Reshaping an antibody interface with a bacterial diphosphokinase

The target is 2-amino-4-hydroxy-6-hydroxymethyldihydropteridine diphosphokinase from Ligilactobacillus: MKEINIVYLSLGTNLGNKVLNLKKIIKAFEDDPQIEILKKSSVFETSPVGGIEQDNFYNMVIKICTTYSPNELLKVIHLIEKQLKRIRNIRWGPRTADIDMLTFNNQEISTSCLKIPHPEMLNRLFVLKPLLEITHSAFYSYEKLKQAEKKILQNDDQKIINKGALK

The starting binder is an antibody Fv, made of VH and VL chains: VH: QVQLVESGGGLVQPGGSLRLSCAASGLTIVINAMNWVRQAPGKGLEWVSVIGIAGSTYYADSVKGRFTISRHNSKNTLYLEMNSLRPEDTAVYYCARAVGQLRYRLDVWGQGTTVTVSS VL: DIQLTQSPSSLSASVGDRVTITCQASQDISKYLNWYQQKPGKAPKLLIYDASKLQTGVPSRFSASGSGTDFTFTISSLQPEDIATYYCQHGKYTTTQPVTFGGGTKVEIK

The predicted pose of the binder on its target:
């Protein structure tokens, strides 16, 4: 039998109908018979990081269980992102879909294609806020998440608004 | 709305080869888990193969090593390449989509294409 | 591997009769069992999933229940258009053999 893996994914979009784009990502995961969605965070509106002027992002985090290996799940993520980007004829700038693997069980993975835990997980309020919403003290590295969130909020350089559940 | 149409069935001699096609409209093959299921004359349903969204393939023991499931993204088509055919491979072959968040059910089926393996 | 045993293999009933079909799994499969209808010369059609949930558009005379190893499918009042073979199917994507069908039950009008 294949093992069941627990994975946290960050979902983001800053192009077009942002609510609809998140719904399309959720639908794609729901339709995959190797994935079950266990929890969904609220949707958060955030400003872009990295000093690039773009529209604000809508972000959320989901907890899934899956029979995929890390590399298989990465392939699925890339296929979903490609499918949604085909609707837009824009080569750079705003993104229709941005799906990041945050954690895969309690594993550490460092290959040329995949780093787990995600290297920016502790640096991005748009990841930490929704991730903390759907995790608890038994989560691997929970205290590191809380410490990282506290540090970012003290710096006042990232703004975030809770938009409620994805309707 | 969603439609799957199989083709490529026919009469073939034992030891021969055949390739089945399943063309899709209203769904995208590469982002769905796609299956082949067969039914011998007067018999029940037998699962044959699946290609998952990530590209992994699985086969029933009865066809492993002889059949290959594949897909073509730009043609939106699923294939079953059948080699070293035997009389017991005679069946109607259906393509079907699987859904169900680890609870795997086949919610969309094609009409089937008939394969006959006899001298 | 999981085996599914359907009973009976065939039955004959009158219009209006209550029809009951059983499916036994060789091990505990929780509620991971689906039911299909296949009319003569047609592809199978999903009727019931996750042991008891009706697929959209399926008439309310069809129902099912069960959990673990013992599952039941019922037609509360048999209609002429219900002449078909009915299959149970286990679906769990935790194995390399994700789909197993029962042997089928042929339902006829006498």
């Amino acid at each position: 039998m294949k093992e069941i893996n627990i994975v946290y994914l960050s979902l983001g979009t800053n192009l077009g109908n942002k609510v609809l784009n998140l719904k399309k990502i959720i639908k794609a995961f729901e339709d995959d018979p190797q994935i079950e969605i266990l929890k969904k965070s609220s949707v958060f509106e955030t400003s872009p990081v990295g000093g690039i002027e773009q529209d604000n992002f809508y972000n959320m985090v989901i907890k899934i269980c899956t029979t995929y290996s890390p590399n298989e799940l990465l392939k699925v993520i890339h296929l979903i992102e490609k499918q949604l980007k085909r609707i837009r004829n824009i080569r750079w700038g705003p993104r229709t879909a941005d799906i990041d693997m945050l954690t895969f069980n309690n594993q550490e993975i460092s290959t040329s294609c995949l780093k787990i835990p995600h290297p920016e997980m502790l640096n991005r309020l748009f990841v930490l806020k929704p991730l903390l919403e759907i995790t608890h003290s038994a989560f691997y590295s929970y205290e590191k998440l809380k410490q990282a969130e506290k540090k970012i909020l003290q710096n006042d350089d990232q703004k975030i608004i809770n938009k409620g559940a994805l309707k | 709305q969603v439609q799957l149409v199989e083709s490529g069935g026919g009469l073939v001699q034992p030891g021969g080869s055949l390739r089945l096609s399943c063309a899709a409209s209203g769904l995208t093959i590469v982002i769905n888990a796609m299956n082949w299921v067969r039914q011998a004359p007067g018999k029940g349903l037998e699962w044959v193969s699946v290609i998952g969204i990530a590209g992994s393939t699985y086969y029933a023991d009865s066809v492993k090593g002889r059949f290959t499931i594949s897909r073509h993204n730009s043609k939106n088509t699923l294939y079953l390449e059948m080699n070293s055919l035997r009389p017991e491979d005679t069946a109607v072959y259906y393509c079907a989509r699987a859904v169900g968040q680890l609870r795997y059910r086949l919610d969309v089926w094609g009409q089937g294409t008939t394969v006959t393996v006899s001298s | 591997d999981i085996q599914l045993t359907q009973s009976p293999s065939s039955l004959s009933a009158s219009v209006g009769d209550r029809v009951t079909i059983t499916c036994q799994a060789s091990q505990d499969i929780s509620k991971y069992l689906n039911w299909y209808q296949q009319k003569p010369g047609k592809a199978p059609k999903l009727l019931i999933y996750d042991a008891s949930k009706l697929q959209t558009g399926v008439p309310s005379r069809f129902s099912a229940s069960g959990s673990g190893t013992d599952f039941t499918f019922t037609i509360s009042s048999l209609q002429p258009e219900d002449i078909a073979t009915y299959y149970c199917q286990h679906g769990k994507y935790t194995t390399t053999q994700p789909v197993t069908f029962g042997g089928g039950t042929k339902v006829e009008i006498k």

Numbering is sequential along each chain. Binder residues are marked VH or VL, and all others belong to the target. The site joins the stretch from Glu30 to Ile37, which includes a loop at Pro33 and Gln34, with a helix face from Glu72 to Gln83 and the N-terminal Lys2. All structures and binding outcomes here are computed, not measured. Each mutant is built on the incumbent, the best design so far, and compared with it.

VH Ser56→Tyr replaces a serine that hydrogen-bonds to Glu72. For this mutant, the interface is predicted to bind far worse. No reliable pose emerges, but a bulky ring probably cannot fit where the short hydroxyl meets the helix.

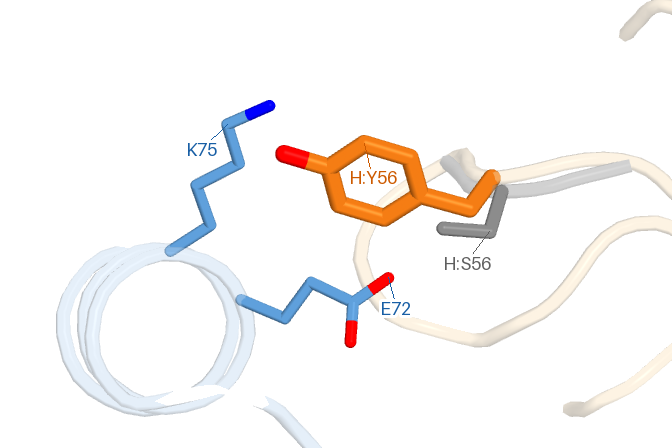
VH Ser56→Tyr overlaid on the incumbent's pose, with the old side chain gray, the new one orange, and target Glu72 and Lys75 blue. Each close-up shows one of several predicted models, with close polar atoms joined by dashes; a bond that most other predictions lack is treated as absent in the text.

VH Leu102→Trp/VL Tyr93→Phe/VL Thr95→Asp changes both chains. VH Leu102 makes a backbone hydrogen bond with Pro33 and lies against Gln34 and Glu36, VL Tyr93 rests on Pro33 and Gln34, and VL Thr95 grazes Met1 and Lys2. Of the two designs, the better predicted binder is the incumbent, by far. The mutant cannot be placed with confidence. Tryptophan may be too large, though no swap can be blamed alone.

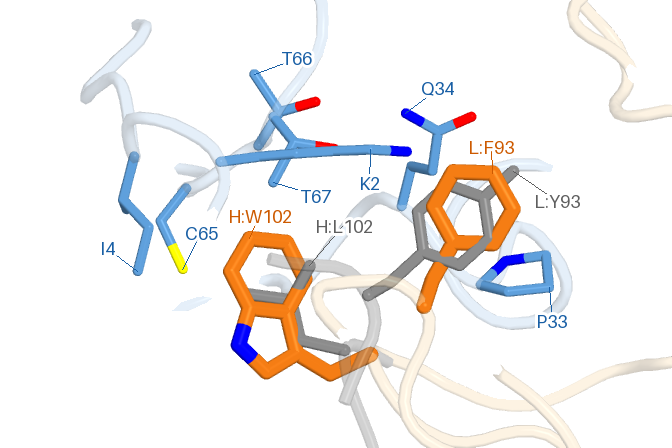
VH Leu102→Trp/VL Tyr93→Phe with target Pro33, Gln34 and Cys65 to Thr67.

VH Ile53→Met alters a side chain lying against Asp32 and Val76. Set against the incumbent, the mutant is modelled as a roughly equivalent binder and is not kept. Methionine retains Val76 and trades Asp32 for Leu79 and Ile80, apparently an even exchange.

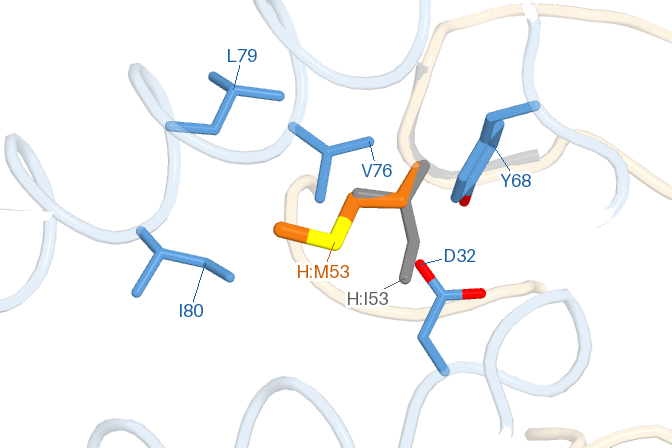
VH Ile53→Met with target Asp32, Val76, Leu79 and Ile80.

VH Tyr58→Met/VH Val99→Ala removes a tyrosine that leans on and hydrogen-bonds to Lys2, and trims a valine that brushes Asp31 and Pro33. With both installed, the Fv is expected to be a far inferior binder. Its pose is uncertain. Losing the tyrosine hydroxyl is a plausible cause, but the trimmed valine could contribute too.

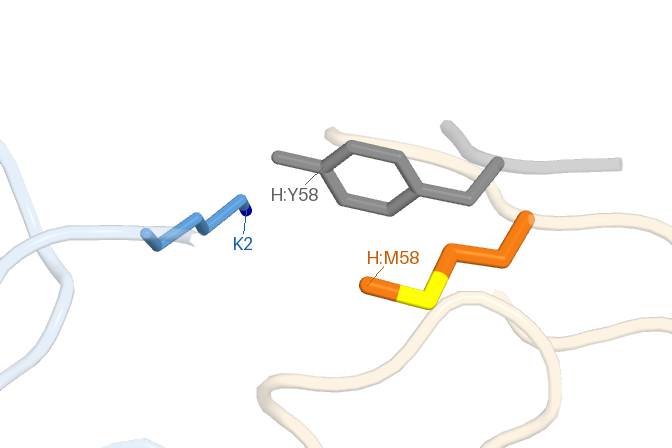
VH Tyr58→Met with target Lys2.

VH Ala98→Leu enlarges a residue in faint contact with Asp31 and Pro33. The swap severely compromises predicted affinity. No dependable pose results; leucine may crowd the target loop or distort CDR-H3, the third binding loop of VH.

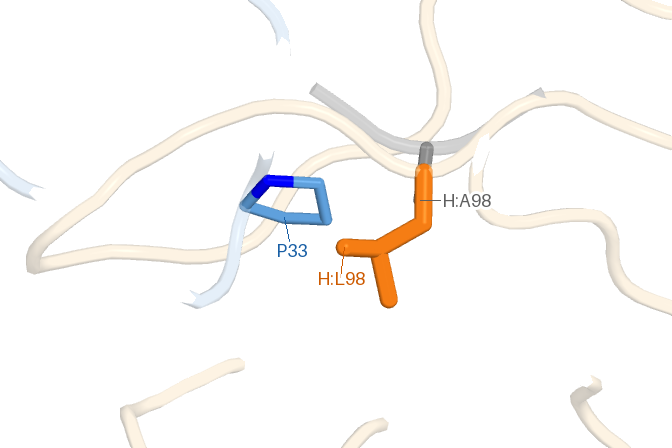
VH Ala98→Leu overlaid on the incumbent's pose, with target Pro33.

VH Ile53→Leu/VH Tyr104→Pro changes the isoleucine on Asp32 and Val76 and a tyrosine that covers Pro33. In silico, the pair should lower affinity sharply. The complex has no trustworthy geometry. Proline removes an aromatic surface and constrains the backbone, making it the likelier culprit, though it is not tested alone.

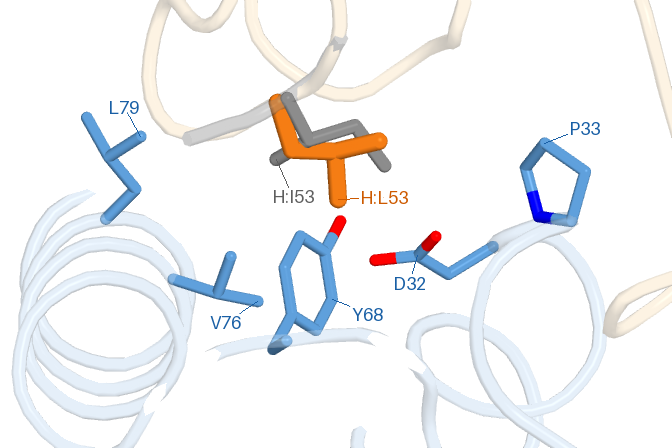
VH Ile53→Leu overlaid on the incumbent's pose, with target Asp32, Pro33 and Val76.

VH Leu102→Phe/VL Thr94→Ser/VL Thr95→Leu revisits the leucine on Pro33, Gln34 and Glu36. VL Thr94 bonds backbone to backbone with Lys2 and touches Ile4, while VL Thr95 skims Met1 and Lys2. For this mutant, the modelled interface binds worse. The phenylalanine keeps the leucine's contacts and adds Ile35, Cys65 and Thr66. However, VL Ser94 only brushes the N-terminus, VL Leu95 has no lasting contact, and VL Tyr93 leaves Pro33. These losses seem to outweigh the gains, which include a backbone hydrogen bond from VH Ala54 to Lys75.

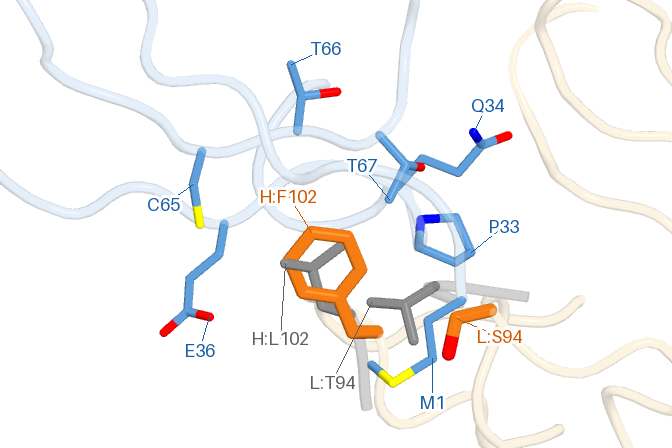
VH Leu102→Phe/VL Thr94→Ser with target Met1, Pro33, Gln34, Glu36, Cys65 and Thr66.

VH Gly52→Tyr/VH Ile53→Thr/VL Thr95→Leu replaces a glycine that scarcely reaches Gln34, the isoleucine on Asp32 and Val76, and the threonine near Met1 and Lys2. Of the two designs, the better predicted binder is the mutant, which becomes the incumbent. VH Tyr52 rests on Gln34, and VH Thr53 hydrogen-bonds to Asp32 while retaining Val76. VL Leu95 finds no stable partner, but VL Tyr93 gains Thr67. Threonine plausibly suits this mixed patch, offering a hydroxyl to the acid and a methyl to the valine, although the credit belongs to the set.

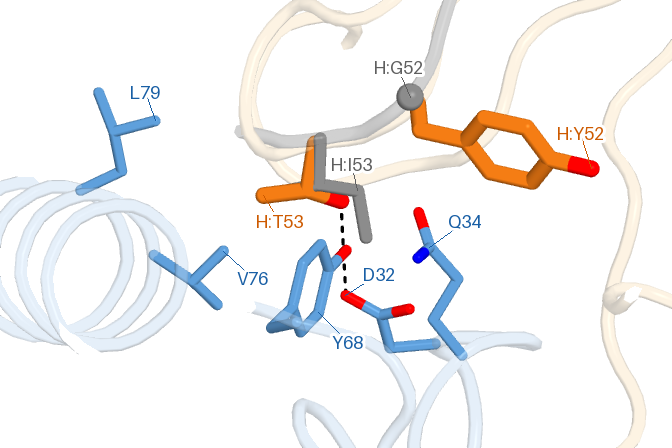
VH Gly52→Tyr/VH Ile53→Thr with target Asp32, Gln34 and Val76.

VH Val99→Asn changes a residue that now sits against Asp31. Set against the incumbent, the mutant is a weaker binder in the prediction. Asparagine also sits against Asp31, so the contacts do not explain the drop.

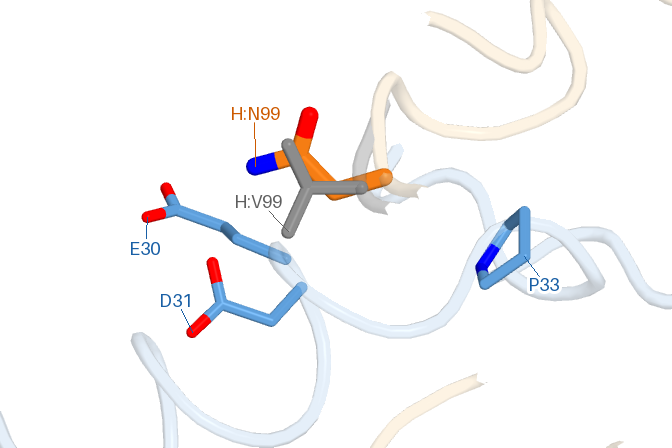
VH Val99→Asn with target Glu30, Asp31 and Pro33.

VL Lys31→Asn/VL Leu95→Ile swaps two residues with no consistent target contact. With both installed, the Fv is expected to be a superior binder, and both are carried forward. VL Ile95 reaches Gln34, while VL Asn31 stays unengaged. VL Tyr93 leaves Gln34, and VH Thr28 loses a hydrogen bond to Gln83. Isoleucine's branching may fit better here, but an indirect effect of removing the lysine's charge is also possible.

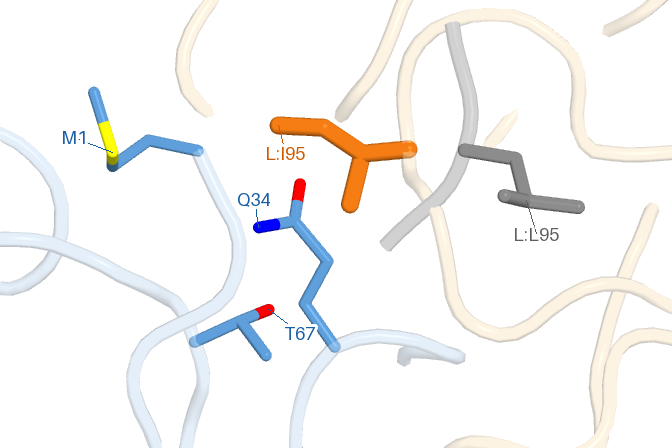
VL Leu95→Ile, with the earlier binder overlaid on the new pose beside target Met1, Gln34 and Thr67.

VH Ala33→Gly deletes a methyl group that presses on Pro33. The swap greatly compromises computed affinity. Glycine hardly reaches the proline, suggesting that this small nonpolar contact matters; added backbone flexibility may also carry a cost.

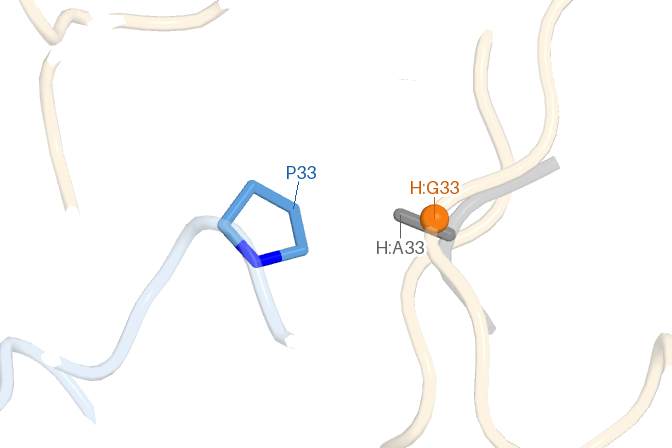
VH Ala33→Gly with target Pro33.

VH Val99→Thr/VH Gly100→Phe/VL Ile95→Met changes the valine on Asp31, a glycine skirting Asp31 and Pro33, and the isoleucine on Gln34. In silico, the combination should lower affinity steeply. No convincing pose forms. There may be no room for a ring in place of glycine, but the three effects cannot be separated.

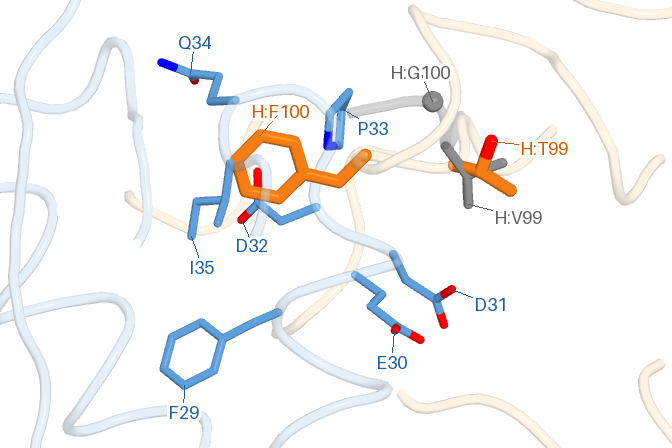
VH Val99→Thr/VH Gly100→Phe overlaid on the incumbent's pose, with target Phe29 through Ile35.

VL Tyr93→Phe takes the hydroxyl off a ring that by now has no persistent target contact. For this mutant, the interface is predicted to bind better, making it the incumbent. The phenylalanine settles onto Pro33 and Gln34, VL Ile95 leaves Gln34, and VH Gln101 recovers a hydrogen bond to the Ile37 backbone seen in the starting design. The ring probably lies against proline more easily without a hydroxyl to bury. The same swap appeared in an unfavorable triple earlier, which shows why a combination is a poor test of its parts.

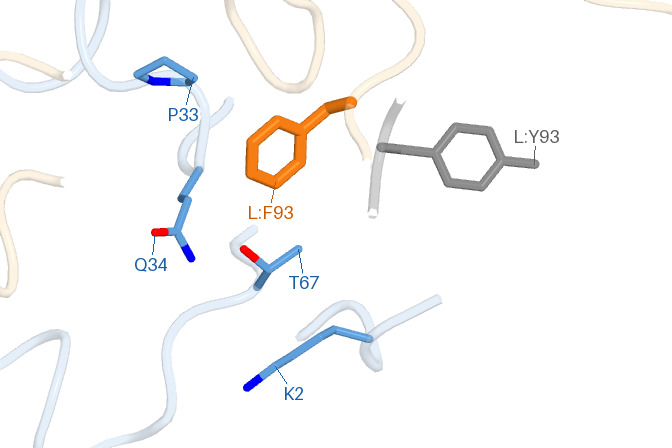
VL Tyr93→Phe with target Lys2, Pro33, Gln34 and Thr67.

VH Thr28→Gly/VH Tyr52→Asn/VH Leu102→Val replaces a threonine on Gln83, a tyrosine now only grazing Gln34, and the leucine on Pro33, Gln34 and Glu36. Of the two designs, the incumbent is much the better predicted binder. VH Gly28 loses contact, and VH Val102 gives up Gln34 but adds a backbone bond with Ile35. VH Asn52 hydrogen-bonds to Gln34 and touches Tyr68, and further hydrogen bonds form to Asp31, Asp32 and Glu72. Yet VH Arg97 loses its salt bridge with Asp31, and VL Ile95 leaves Lys2. The new bonds apparently cannot repay the lost packing and charge pairing.

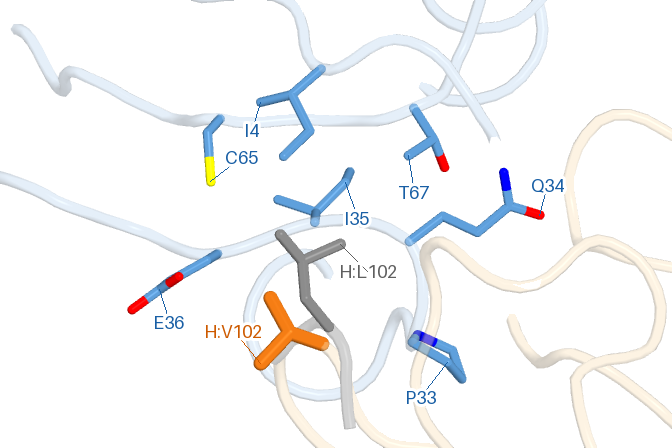
VH Leu102→Val with target Pro33, Gln34, Ile35 and Glu36.

VH Ala33→Val/VL Ile95→Leu alters the residues resting on Pro33 and Lys2, respectively. Set against the incumbent, the mutant is modelled as an about equal binder, so it is not kept. Both contacts persist, and VH Thr53 regains a bond to Asp32 that had lapsed. These positions seem to tolerate modest nonpolar changes.

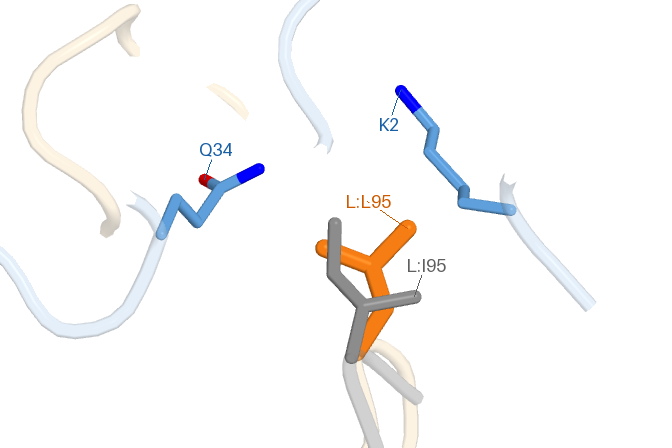
VL Ile95→Leu with target Lys2 and Gln34.

The best design overall carries VH Gly52→Tyr/VH Ile53→Thr/VL Lys31→Asn/VL Tyr93→Phe/VL Thr95→Ile. It has a confidently modelled interface and is predicted to bind far better than the start: VH: QVQLVESGGGLVQPGGSLRLSCAASGLTIVINAMNWVRQAPGKGLEWVSVIYTAGSTYYADSVKGRFTISRHNSKNTLYLEMNSLRPEDTAVYYCARAVGQLRYRLDVWGQGTTVTVSS VL: DIQLTQSPSSLSASVGDRVTITCQASQDISNYLNWYQQKPGKAPKLLIYDASKLQTGVPSRFSASGSGTDFTFTISSLQPEDIATYYCQHGKFTITQPVTFGGGTKVEIK

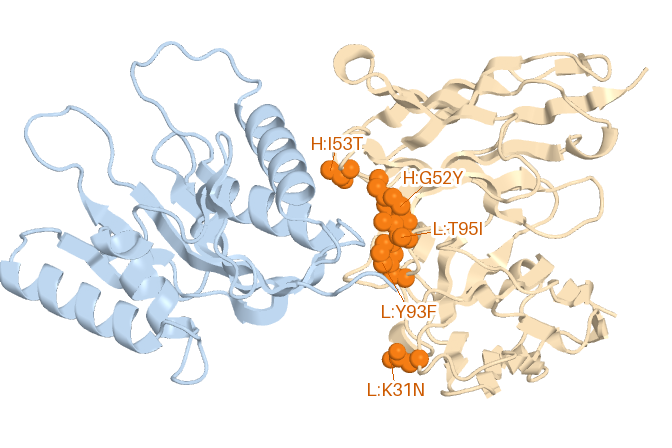
The final complex, with the target pale blue, the binder pale orange, and side chains that differ from the start as orange spheres.

The predictions favor a binder that surrounds Pro33 with nonpolar surface: alanine or possibly valine at VH 33, tyrosine at VH 104, and phenylalanine at VL 93. Alongside, VH Leu102 and VH Gln101 hydrogen-bond to the target's backbone, while VH Arg97 and VH Val99 meet Asp31 with charge and packing. On the helix, VH Thr28, VH Val30 and VH Ile31 cover the patch of Leu79, Ile80 and Gln83, and the compact VH Thr53 and VH Ala54 meet Val76 and Glu72. Tyrosine at VH 52 and a branched nonpolar residue at VL 95 are favored too, though only as parts of combinations.

The predictions argue against glycine at VH 33, asparagine at VH 99, and bulk at VH 56 or VH 98. With less certainty, since these swaps come in groups, they also discourage a ring at VH 100, proline at VH 104, and replacing VH Tyr58 or VH Leu102. Extra contacts appear to be worth little when they come at the expense of those already holding the interface together.